The starting design was a 72-residue minibinder against interleukin-6 from Selachii, the sharks; the target sequence used may cover only one domain of the protein. Interleukin-6 is a signaling protein of the immune system. Structures and outcomes alike were computed, so every change in binding reported here is a prediction, not a measurement.

Target sequence: MSPLAVSPLPESSGDSEDFSDPSAELRDLNLEPLALFIRSVAVELRNRQKKCLAKVVKGLDEYKKHLLSVKQWIQDEKQQAELLLVSMKNLSDLLILQNKIQESITNQHKAAFIPDNPPKSVWDKQLKIHVILRNLALFMESTVRAIRFMN

Starting design: GKQDKIIALAAAKAAFLAIFSILREILSNSDDLDDEEKKELKEIADFTLRNFKKFLRFIDRTLKRIERSLSS

Structure prediction before any mutation:
């Protein structure tokens, strides 16, 4: 059973440089490499979670733009469309705040808004609305799964 | 932390329920469409509806689990 080798501990343990400090501190050597490894794994997992949630925030912003088109096209249910927009904004704001997501992904540099193509017929309008909302529902399912695994 | 998850899941649930409500209402108000068009839209909406109960149960079980861990 050999100790895991680690870099010397950063401390002014003396003017002696005949050994690295890990050798002089044998009582702690076997645990320190494991602790550092566990910490590095935890940091990497947190970074992956943060990237996943940043993609969720970006998707919420993108679907907001499509929902503004849906709200314009529907005659009834504008109250429900507004509730949906508010709920998505509240979720996005919470995810940004609680996971320290960089504002650059929420900063809309005069980014070109590309509106949905105007519908050509009643059928085309209804189909576009249904596809947008079905795809948003699928996106929200993925969003919930990502939220479940937040630390 | 866990409280943030609860708030986030509740917001997501509210969004999903609003999506579902709009889909149901739009399908009900498709009188200008012919029978084949209504059938196709119903199939699109029904895909989302078939998953509805499963997904709501998943959210509710997740919320309940997190809430129990807060009260311990």
């Amino acid at each position: 059973m050999s100790p895991l080798a680690v870099s010397p501990l950063p401390e002014s343990s003396g003017d002696s440089e005949d050994f690295s400090d890990p050798s002089a501190e044998l009582r702690d050597l076997n645990l320190e490499p494991l602790a550092l490894f566990i910490r590095s794994v935890a940091v990497e997992l947190r970074n992956r979670q943060k990237k996943c949630l940043a993609k969720v925030v970006k998707g919420l912003d993108e679907y907001k733009k499509h929902l503004l088109s849906v709200k314009q096209w529907i005659q009834d249910e504008k109250q429900q469309a507004e509730l949906l927009l508010v709920s998505m904004k509240n979720l996005s704001d919470l995810l940004i705040l609680q996971n320290k997501i960089q504002e650059s992904i929420t900063n809309q540099h005069k980014a070109a808004f590309i509106p949905d193509n105007p519908p050509k017929s009643v059928w085309d309008k209804q189909l576009k609305i249904h596809v947008i909302l079905r795809n948003l529902a699928l996106f929200m399912e993925s969003t919930v799964r990502a939220i479940r695994f937040m630390n | 932390g866990k409280q943030d998850k609860i708030i986030a899941l509740a917001a997501a649930k509210a969004a999903f329920l609003a999506i579902f409500s709009i889909l149901r209402e739009i399908l009900s108000n498709s009188d200008d469409l012919d029978d084949e068009e209504k059938k196709e839209l119903k199939e699109i909406a029904d895909f989302t509806l078939r998953n509805f109960k499963k997904f709501l149960r998943f959210i509710d079980r997740t919320l309940k689990r997190i809430e129990r861990s807060l009260s311990s």

The starting design was modelled as two helices joined by a short loop, both lying against helical surface of the target. Helix 1 ran its small and aliphatic side chains along the target: Ile7 near Leu94, Ala8 and Leu9 near Ile147, Ala11 near Leu91, and Ile19 among Leu84, Leu136 and Ala137. At its start, Lys5 hydrogen-bonded to the backbone of the target's Arg148 and Met150. In the loop, Leu33 met the target's Val122 and Trp123. Helix 2 placed Glu37, Glu40 and Leu41 around Trp123, and Phe55, Phe58 and Ile59 near Val144. Two spots held like charges close together: binder Glu25 by the target's Glu77, and binder Arg65 by the target's Arg148. This design served as the first template.

The first variant carried methionine in place of Glu37 and valine in place of Leu41. With both in place, the binder was predicted to bind the target much worse, and the template stayed as it was. In the template, both residues sat on helix 2 against the target's Trp123, and Leu41 also reached Gln126 and His130. The model found no reliable placement for the variant, so its new contacts could not be read. Valine is shorter than leucine and may have covered this patch less well, but the pair was not separated.

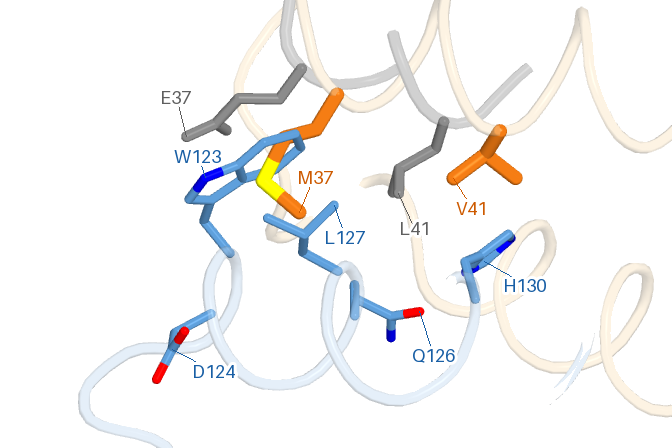
Leu41 to valine and Glu37 to methionine, with the old side chains in gray, the new ones in orange and the target's Trp123, Gln126 and His130 among the residues in blue; the variant is laid onto the template's pose. Dashes in these pictures mark polar contacts in a single prediction; only those that persist from model to model count as bonds in the text.

The next variant carried isoleucine in place of Lys5 and tryptophan in place of Ala8, both on helix 1. The comparison predicted a large loss for the complex, and the template was kept. Lys5 had hydrogen-bonded to the backbone of the target's Arg148 and Met150, a bond that isoleucine's hydrocarbon side chain cannot make. Ala8 had rested on the target's Ile147, where tryptophan is far bulkier. Either change could have contributed, and without a dependable pose the two could not be told apart.

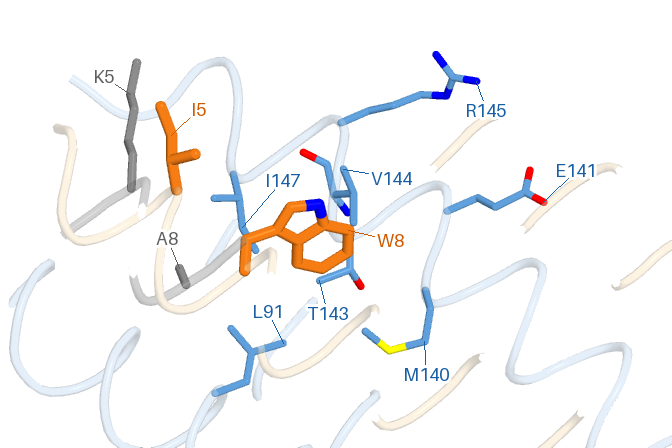
Ala8 to tryptophan and Lys5 to isoleucine, drawn with target residues including Leu91, Val144 and Ile147; the variant is laid onto the template's pose.

Another variant put leucine in place of Ala18 and serine in place of Glu25. The predicted binding call was a large loss, and the template did not change. Ala18 had touched the target's Leu84 from helix 1, while Glu25 lay against the target's Glu77 despite their matching negative charges. Serine would remove that clash of charge, yet the pair fared badly and gave no trustworthy pose. Leucine's extra bulk at position 18 may have been the difficulty, though this pair alone could not show it.

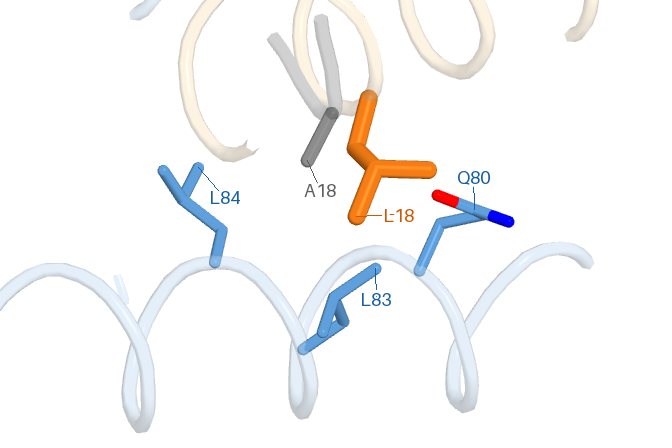
Ala18 to leucine, shown beside the target's Gln80, Leu83 and Leu84, with the variant laid onto the template's pose.

The following variant had tyrosine in place of Ala8 and arginine in place of Ser30. From what the model said, the two mutations together strongly diminished binding, and neither was carried forward. Ala8 had packed against the target's Ile147; Ser30, in the loop, had made only glancing contact with Gln126. No placement was firm enough to say what either new side chain touched. Tyrosine brought a large ring to a place held by a methyl group, which may have been hard to accommodate.

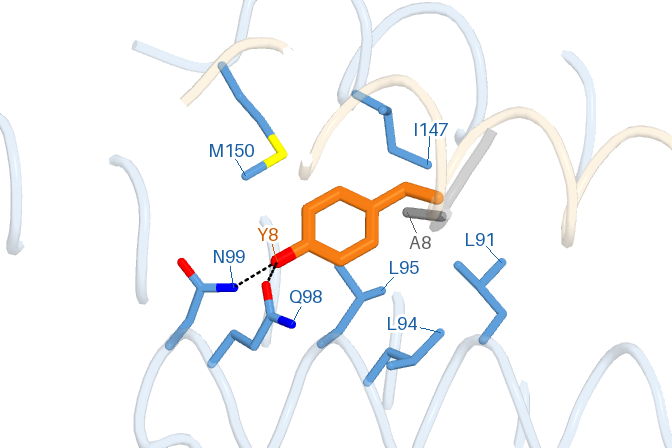
Ala8 to tyrosine, with the target's Leu91, Leu94, Gln98 and Ile147 among the residues drawn.

The next variant carried a single mutation, phenylalanine in place of Ile19. The binder was predicted to be far looser than the template, which therefore stood. Ile19 had sat on helix 1 in a nonpolar setting formed by the target's Leu84, Leu136 and Ala137. Phenylalanine is also nonpolar, so loss of greasy character is an unlikely cause; its greater size is a more plausible one. The model offered no confident arrangement in which to check this.

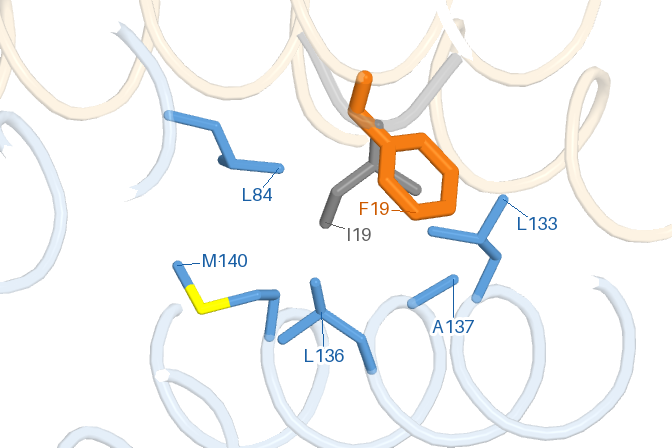
Ile19 to phenylalanine, shown with the target's Leu84, Leu133, Leu136, Ala137 and Met140.

Leucine in place of Ala8 was then combined with isoleucine in place of Ala15. The variant's engagement with the target was predicted to fade severely, and the template was retained. This time contacts could be read, but in a different pose. Position 8 had moved from the target's Ile147 to Leu84, while Ile15 packed on Ser87, Met88 and Met140, which Ala15 had only grazed. The added bulk on helix 1 may have forced the binder to sit differently, so more contact at position 15 did not mean a better complex.

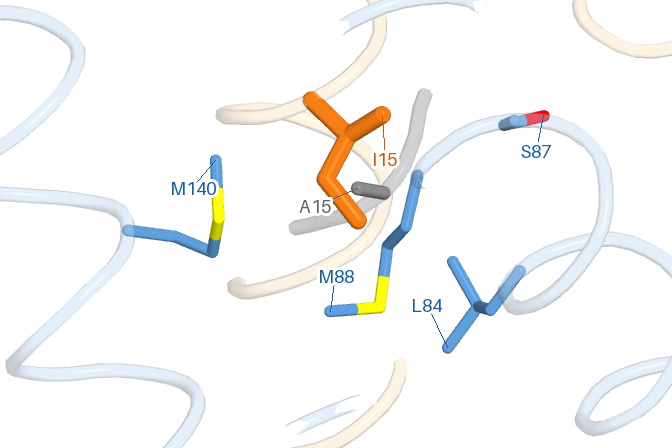
Ala15 to isoleucine, shown with the target's Leu84, Ser87, Met88 and Met140.

Phenylalanine in place of Lys5 was paired with methionine in place of Glu37. With both present, the binder was predicted to bind worse, by a plain margin, and the template was unchanged. Phe5 gave up lysine's hydrogen bonds to the backbone of the target's Arg148 and Met150 and packed on Ile147, Arg148 and Asn151 instead. Met37 still lay on Trp123, as Glu37 had. Elsewhere, Leu9 lost Ile147, Thr62 lost Arg148, and Glu25 came near the like-charged Asp76. The lost hydrogen bonds offer one likely reason, although the two mutations were not isolated.

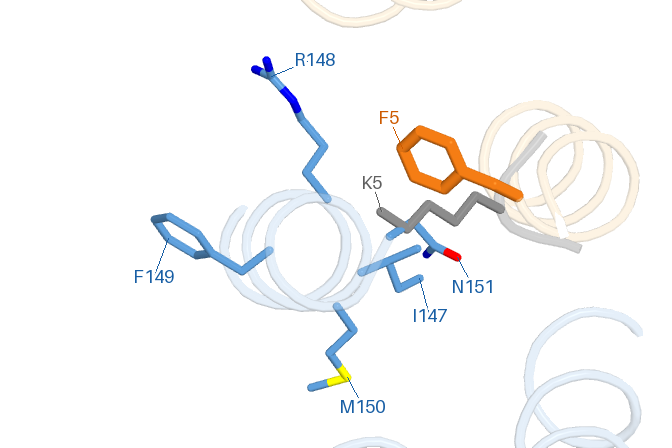
Lys5 to phenylalanine, shown with the target's Ile147, Arg148, Phe149, Met150 and Asn151.

The next variant placed isoleucine at Leu33 and alanine at Arg65. The result was a predicted loss of plain size, leaving the template in place. Ile33 kept the loop's contacts with the target's Val122 and Trp123 and added Gln126. Ala65 made no steady contact, which removed arginine's positive charge from beside the target's Arg148. Asn29 also gained a hydrogen bond to Asp76. These contacts looked no poorer than before, so they do not explain the outcome.

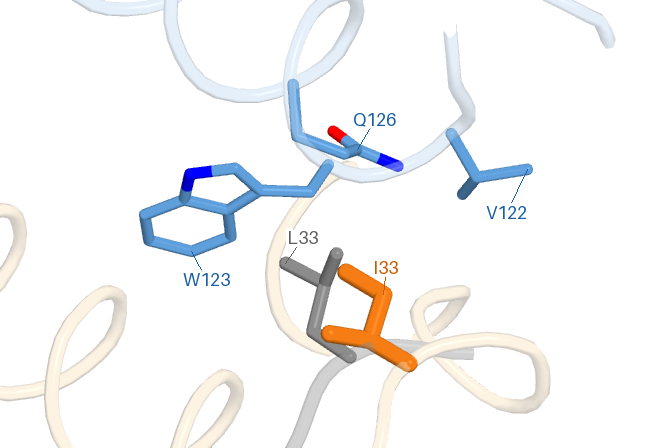
Leu33 to isoleucine, shown with the target's Val122, Trp123 and Gln126.

Glutamate in place of Asp4 was tested together with threonine in place of Arg65. The binding call was a predicted gain, and this variant became the new template. Glu4 kept the negative charge and the contact with the target's Gln98 from a side chain one carbon longer. Thr65 made no steady contact, again taking a positive charge away from Arg148. Easing that repulsion may have helped, but alanine had done the same in a losing pair, so it cannot be the whole account, and credit stays with the two mutations jointly.

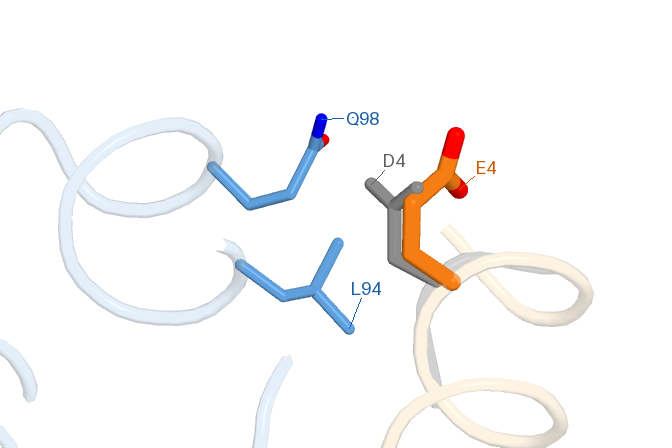
Asp4 to glutamate, shown with the target's Leu94 and Gln98.

On this template, methionine in place of Ala8 was combined with isoleucine in place of Phe16. According to the model, the change greatly diminished binding, and the template was kept. Ala8 still rested on the target's Ile147, and Phe16, further along helix 1, packed on Met140. No reliable pose emerged for the variant. Methionine is much longer than alanine, and isoleucine lacks phenylalanine's ring; either could have disturbed helix 1, and the pair leaves open which mattered.

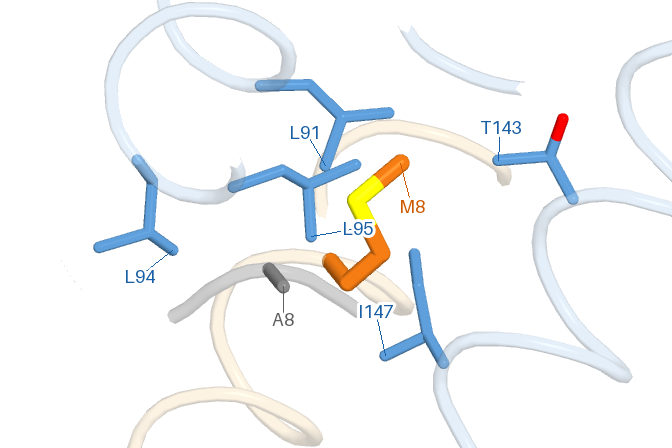
Ala8 to methionine, shown with the target's Leu91, Leu94, Leu95, Thr143 and Ile147, the variant being laid onto the template's pose.

The next variant had threonine in place of Glu40 on helix 2. It was predicted to bind tighter than the template, by a plain margin, and replaced it. Both the old and new side chains packed on the target's Trp123, so the direct contact persisted while a negative charge disappeared. An uncharged side chain may suit the face of this aromatic residue better. Ser21 also gained a hydrogen bond to Glu77, though Glu25 now lay near the like-charged Asp76.

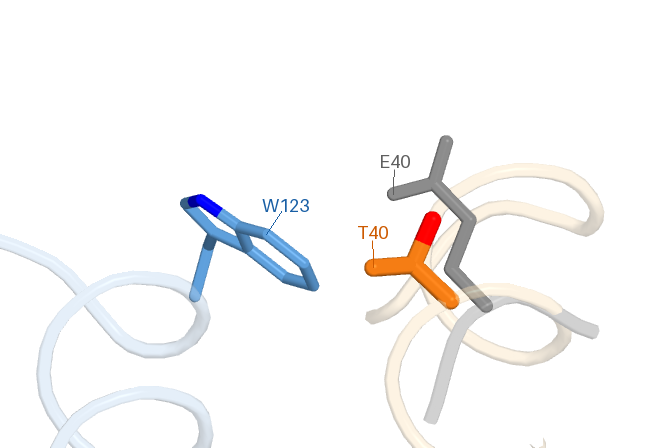
Glu40 to threonine, shown with the target's Trp123.

Isoleucine in place of Ala45 came next, also on helix 2. Engagement with the target was predicted to strengthen plainly, and the variant became the template. Ala45 had only brushed the target's His130, whereas Ile45 packed on it, probably because the larger nonpolar side chain could cover more of the surface. Nearby, Thr48 gained a hydrogen bond to His130 and packing on Arg134, and the backbone of Ile26 bonded to Gln126. In exchange, Ile26 lost its packing on His130, and Leu41 lost both Trp123 and His130.

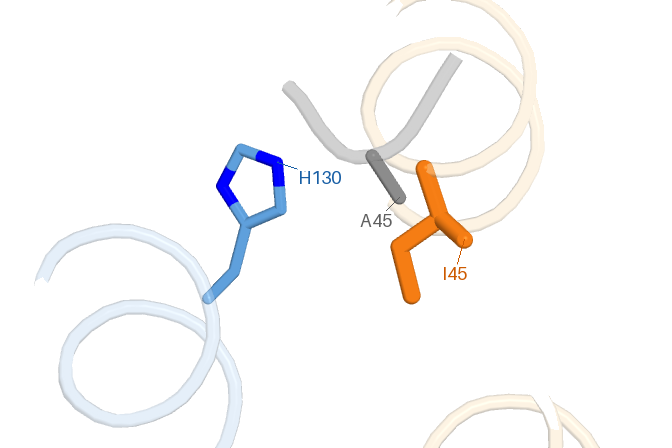
Ala45 to isoleucine, shown with the target's His130.

The following variant carried serine in place of Ala18. With it, the binder was predicted to bind about the same, so the template was not replaced. Ser18 kept alanine's contact with the target's Leu84 and added a hydrogen bond to Gln80. Serine is nearly as small as alanine, which may be why it was tolerated; the new bond brought no visible advantage, perhaps because burying a polar group has its own cost.

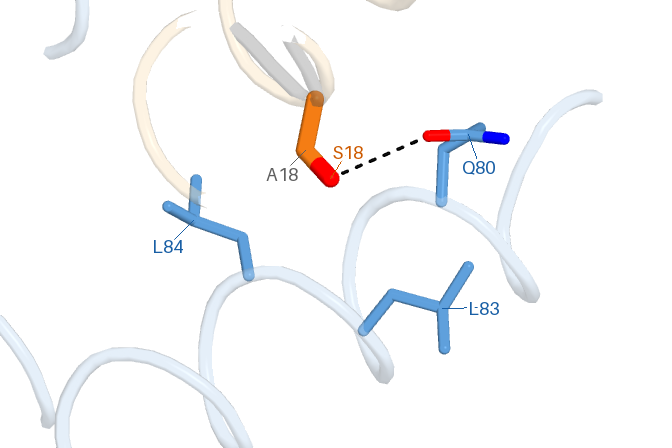
Ala18 to serine, shown with the target's Gln80, Leu83 and Leu84.

Lysine in place of Ala8 was then tried by itself. The consequence for the complex was a large predicted loss, and the template remained. Ala8 had packed on the target's Ile147, a nonpolar partner that gives a positive charge nothing to pair with. Lysine is also much longer than alanine. The model could not settle the variant into a dependable pose, so only the mismatch in size and charge can be suggested as the cause.

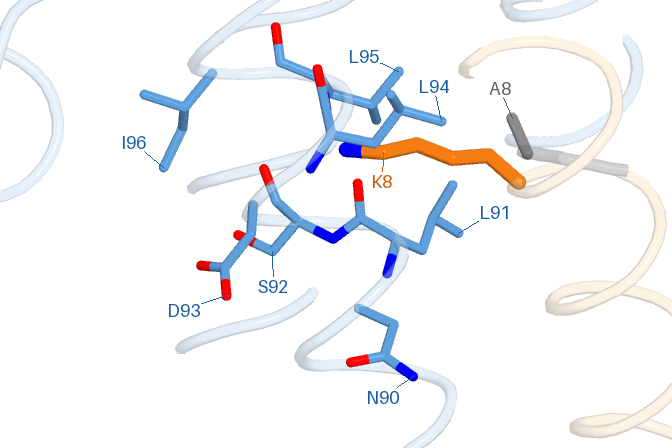
Ala8 to lysine, shown with target residues including Leu91, Asp93, Leu94 and Leu95, the variant being laid onto the template's pose.

Another single mutation put histidine in place of Phe52 on helix 2. The predicted binding call was again a large loss, and the template was kept. Phe52 had packed on the target's Arg134, Ala137, Leu138 and Glu141. Histidine is aromatic too, but smaller and more polar, and so probably less suited to the nonpolar part of that group. No trustworthy pose was available to show where it went.

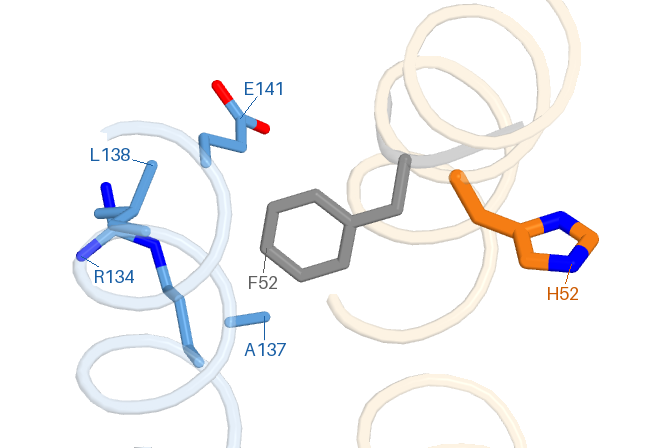
Phe52 to histidine, shown with the target's Arg134, Ala137, Leu138 and Glu141, the variant being laid onto the template's pose.

The next variant had serine in place of Thr48. From the model's comparison, the mutation likely had little or no effect on binding, and it was not adopted. Ser48 preserved the hydrogen bond to the target's His130 but lost the packing on Arg134, as might be expected from a side chain without threonine's methyl group. Phe52 also lost its contact with Glu141. The shared hydroxyl may account for the near-equal result.

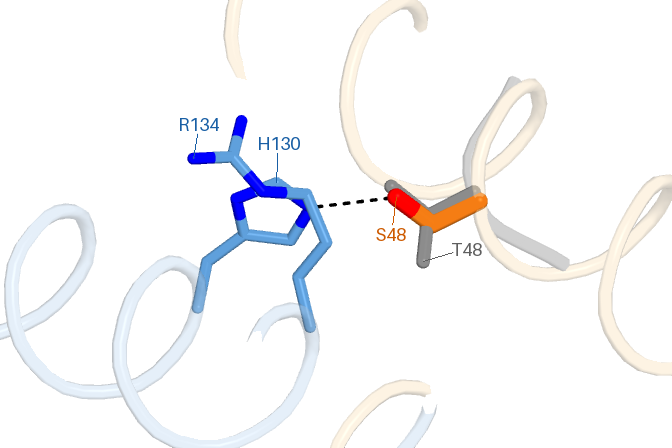
Thr48 to serine, shown with the target's His130 and Arg134.

Isoleucine in place of Ala11 was combined with leucine in place of Ile26. The binder was predicted to be much looser than the template, which stayed in place. The pose shifted: position 11 moved from the target's Leu91 to Phe139, and Leu26 kept its packing on Ile129 but lost the backbone hydrogen bond to Gln126. Phe52 let go of Arg134, Leu138 and Glu141. The bulkier residue 11 may have pushed helix 1 out of place, but the share of each mutation is unknown.

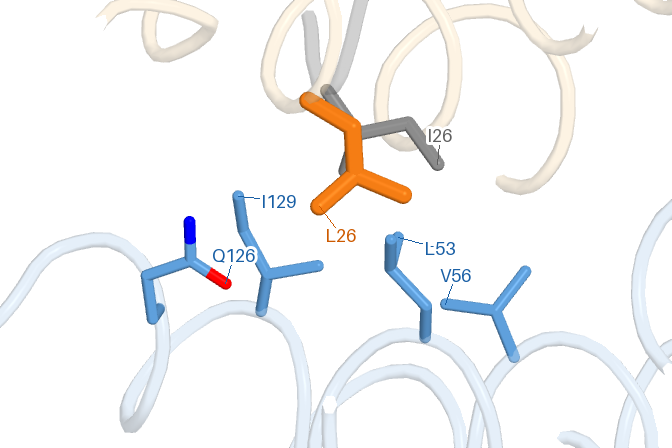
Ile26 to leucine, shown with the target's Leu53, Val56, Gln126 and Ile129, the old binder being laid onto the new pose.

A further variant carried methionine in place of Leu33 in the loop. Its engagement with the target was predicted to hold steady, and the template was left unchanged. Met33 packed on Val122 and Trp123 just as Leu33 had, and both side chains are nonpolar and of similar size, which fits the even result. Ile26 gained packing on Gln126, and the backbone of Asn29 gained a hydrogen bond to the same residue, without a predicted benefit.

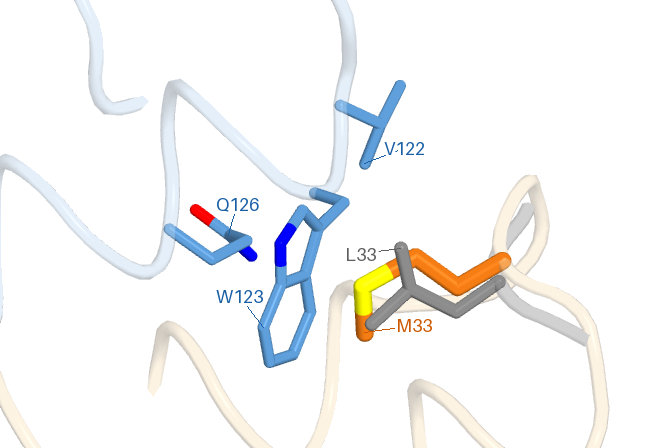
Leu33 to methionine, shown with the target's Val122, Trp123 and Gln126.

The best design was therefore the template that carried glutamate at position 4, threonine at 40, isoleucine at 45 and threonine at 65. It was predicted to bind far better than the starting design, through an interface the model placed with confidence.

Final design: GKQEKIIALAAAKAAFLAIFSILREILSNSDDLDDEEKKTLKEIIDFTLRNFKKFLRFIDRTLKTIERSLSS

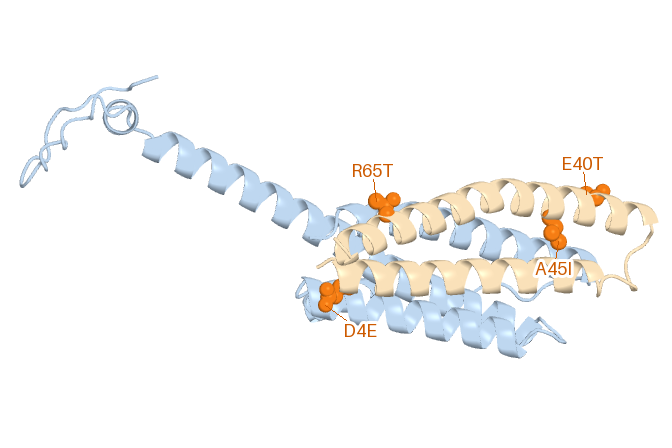
The whole final complex, with the target in pale blue, the binder in pale orange and the side chains that differ from the starting design as orange spheres.

Taken together, the predictions favor a binder that lays a slim, nonpolar helix 1 along the target's Leu84, Leu91, Leu94 and Ile147. Position 8 should stay alanine: lysine alone was strongly disfavored, and tryptophan, tyrosine, leucine and methionine all sat in losing pairs. Position 18 accepted serine as well as alanine, while leucine failed only in company. Position 19 called for isoleucine rather than phenylalanine. Lysine at position 5, with its bonds to the target's backbone, is worth keeping, though its replacements were never tested alone.

On helix 2, the predictions favor an uncharged threonine over glutamate beside Trp123 at position 40, a larger aliphatic residue at 45 against His130, a small hydroxyl side chain at 48, and phenylalanine rather than histidine at 52. In the loop, position 33 wants a nonpolar side chain for Val122 and Trp123; leucine and methionine served equally, and isoleucine remains unresolved. The gain from glutamate at 4 and threonine at 65 belongs to the pair. What to avoid, above all, is added bulk where helix 1 lies close to the target, since extra contacts there came with a displaced binder.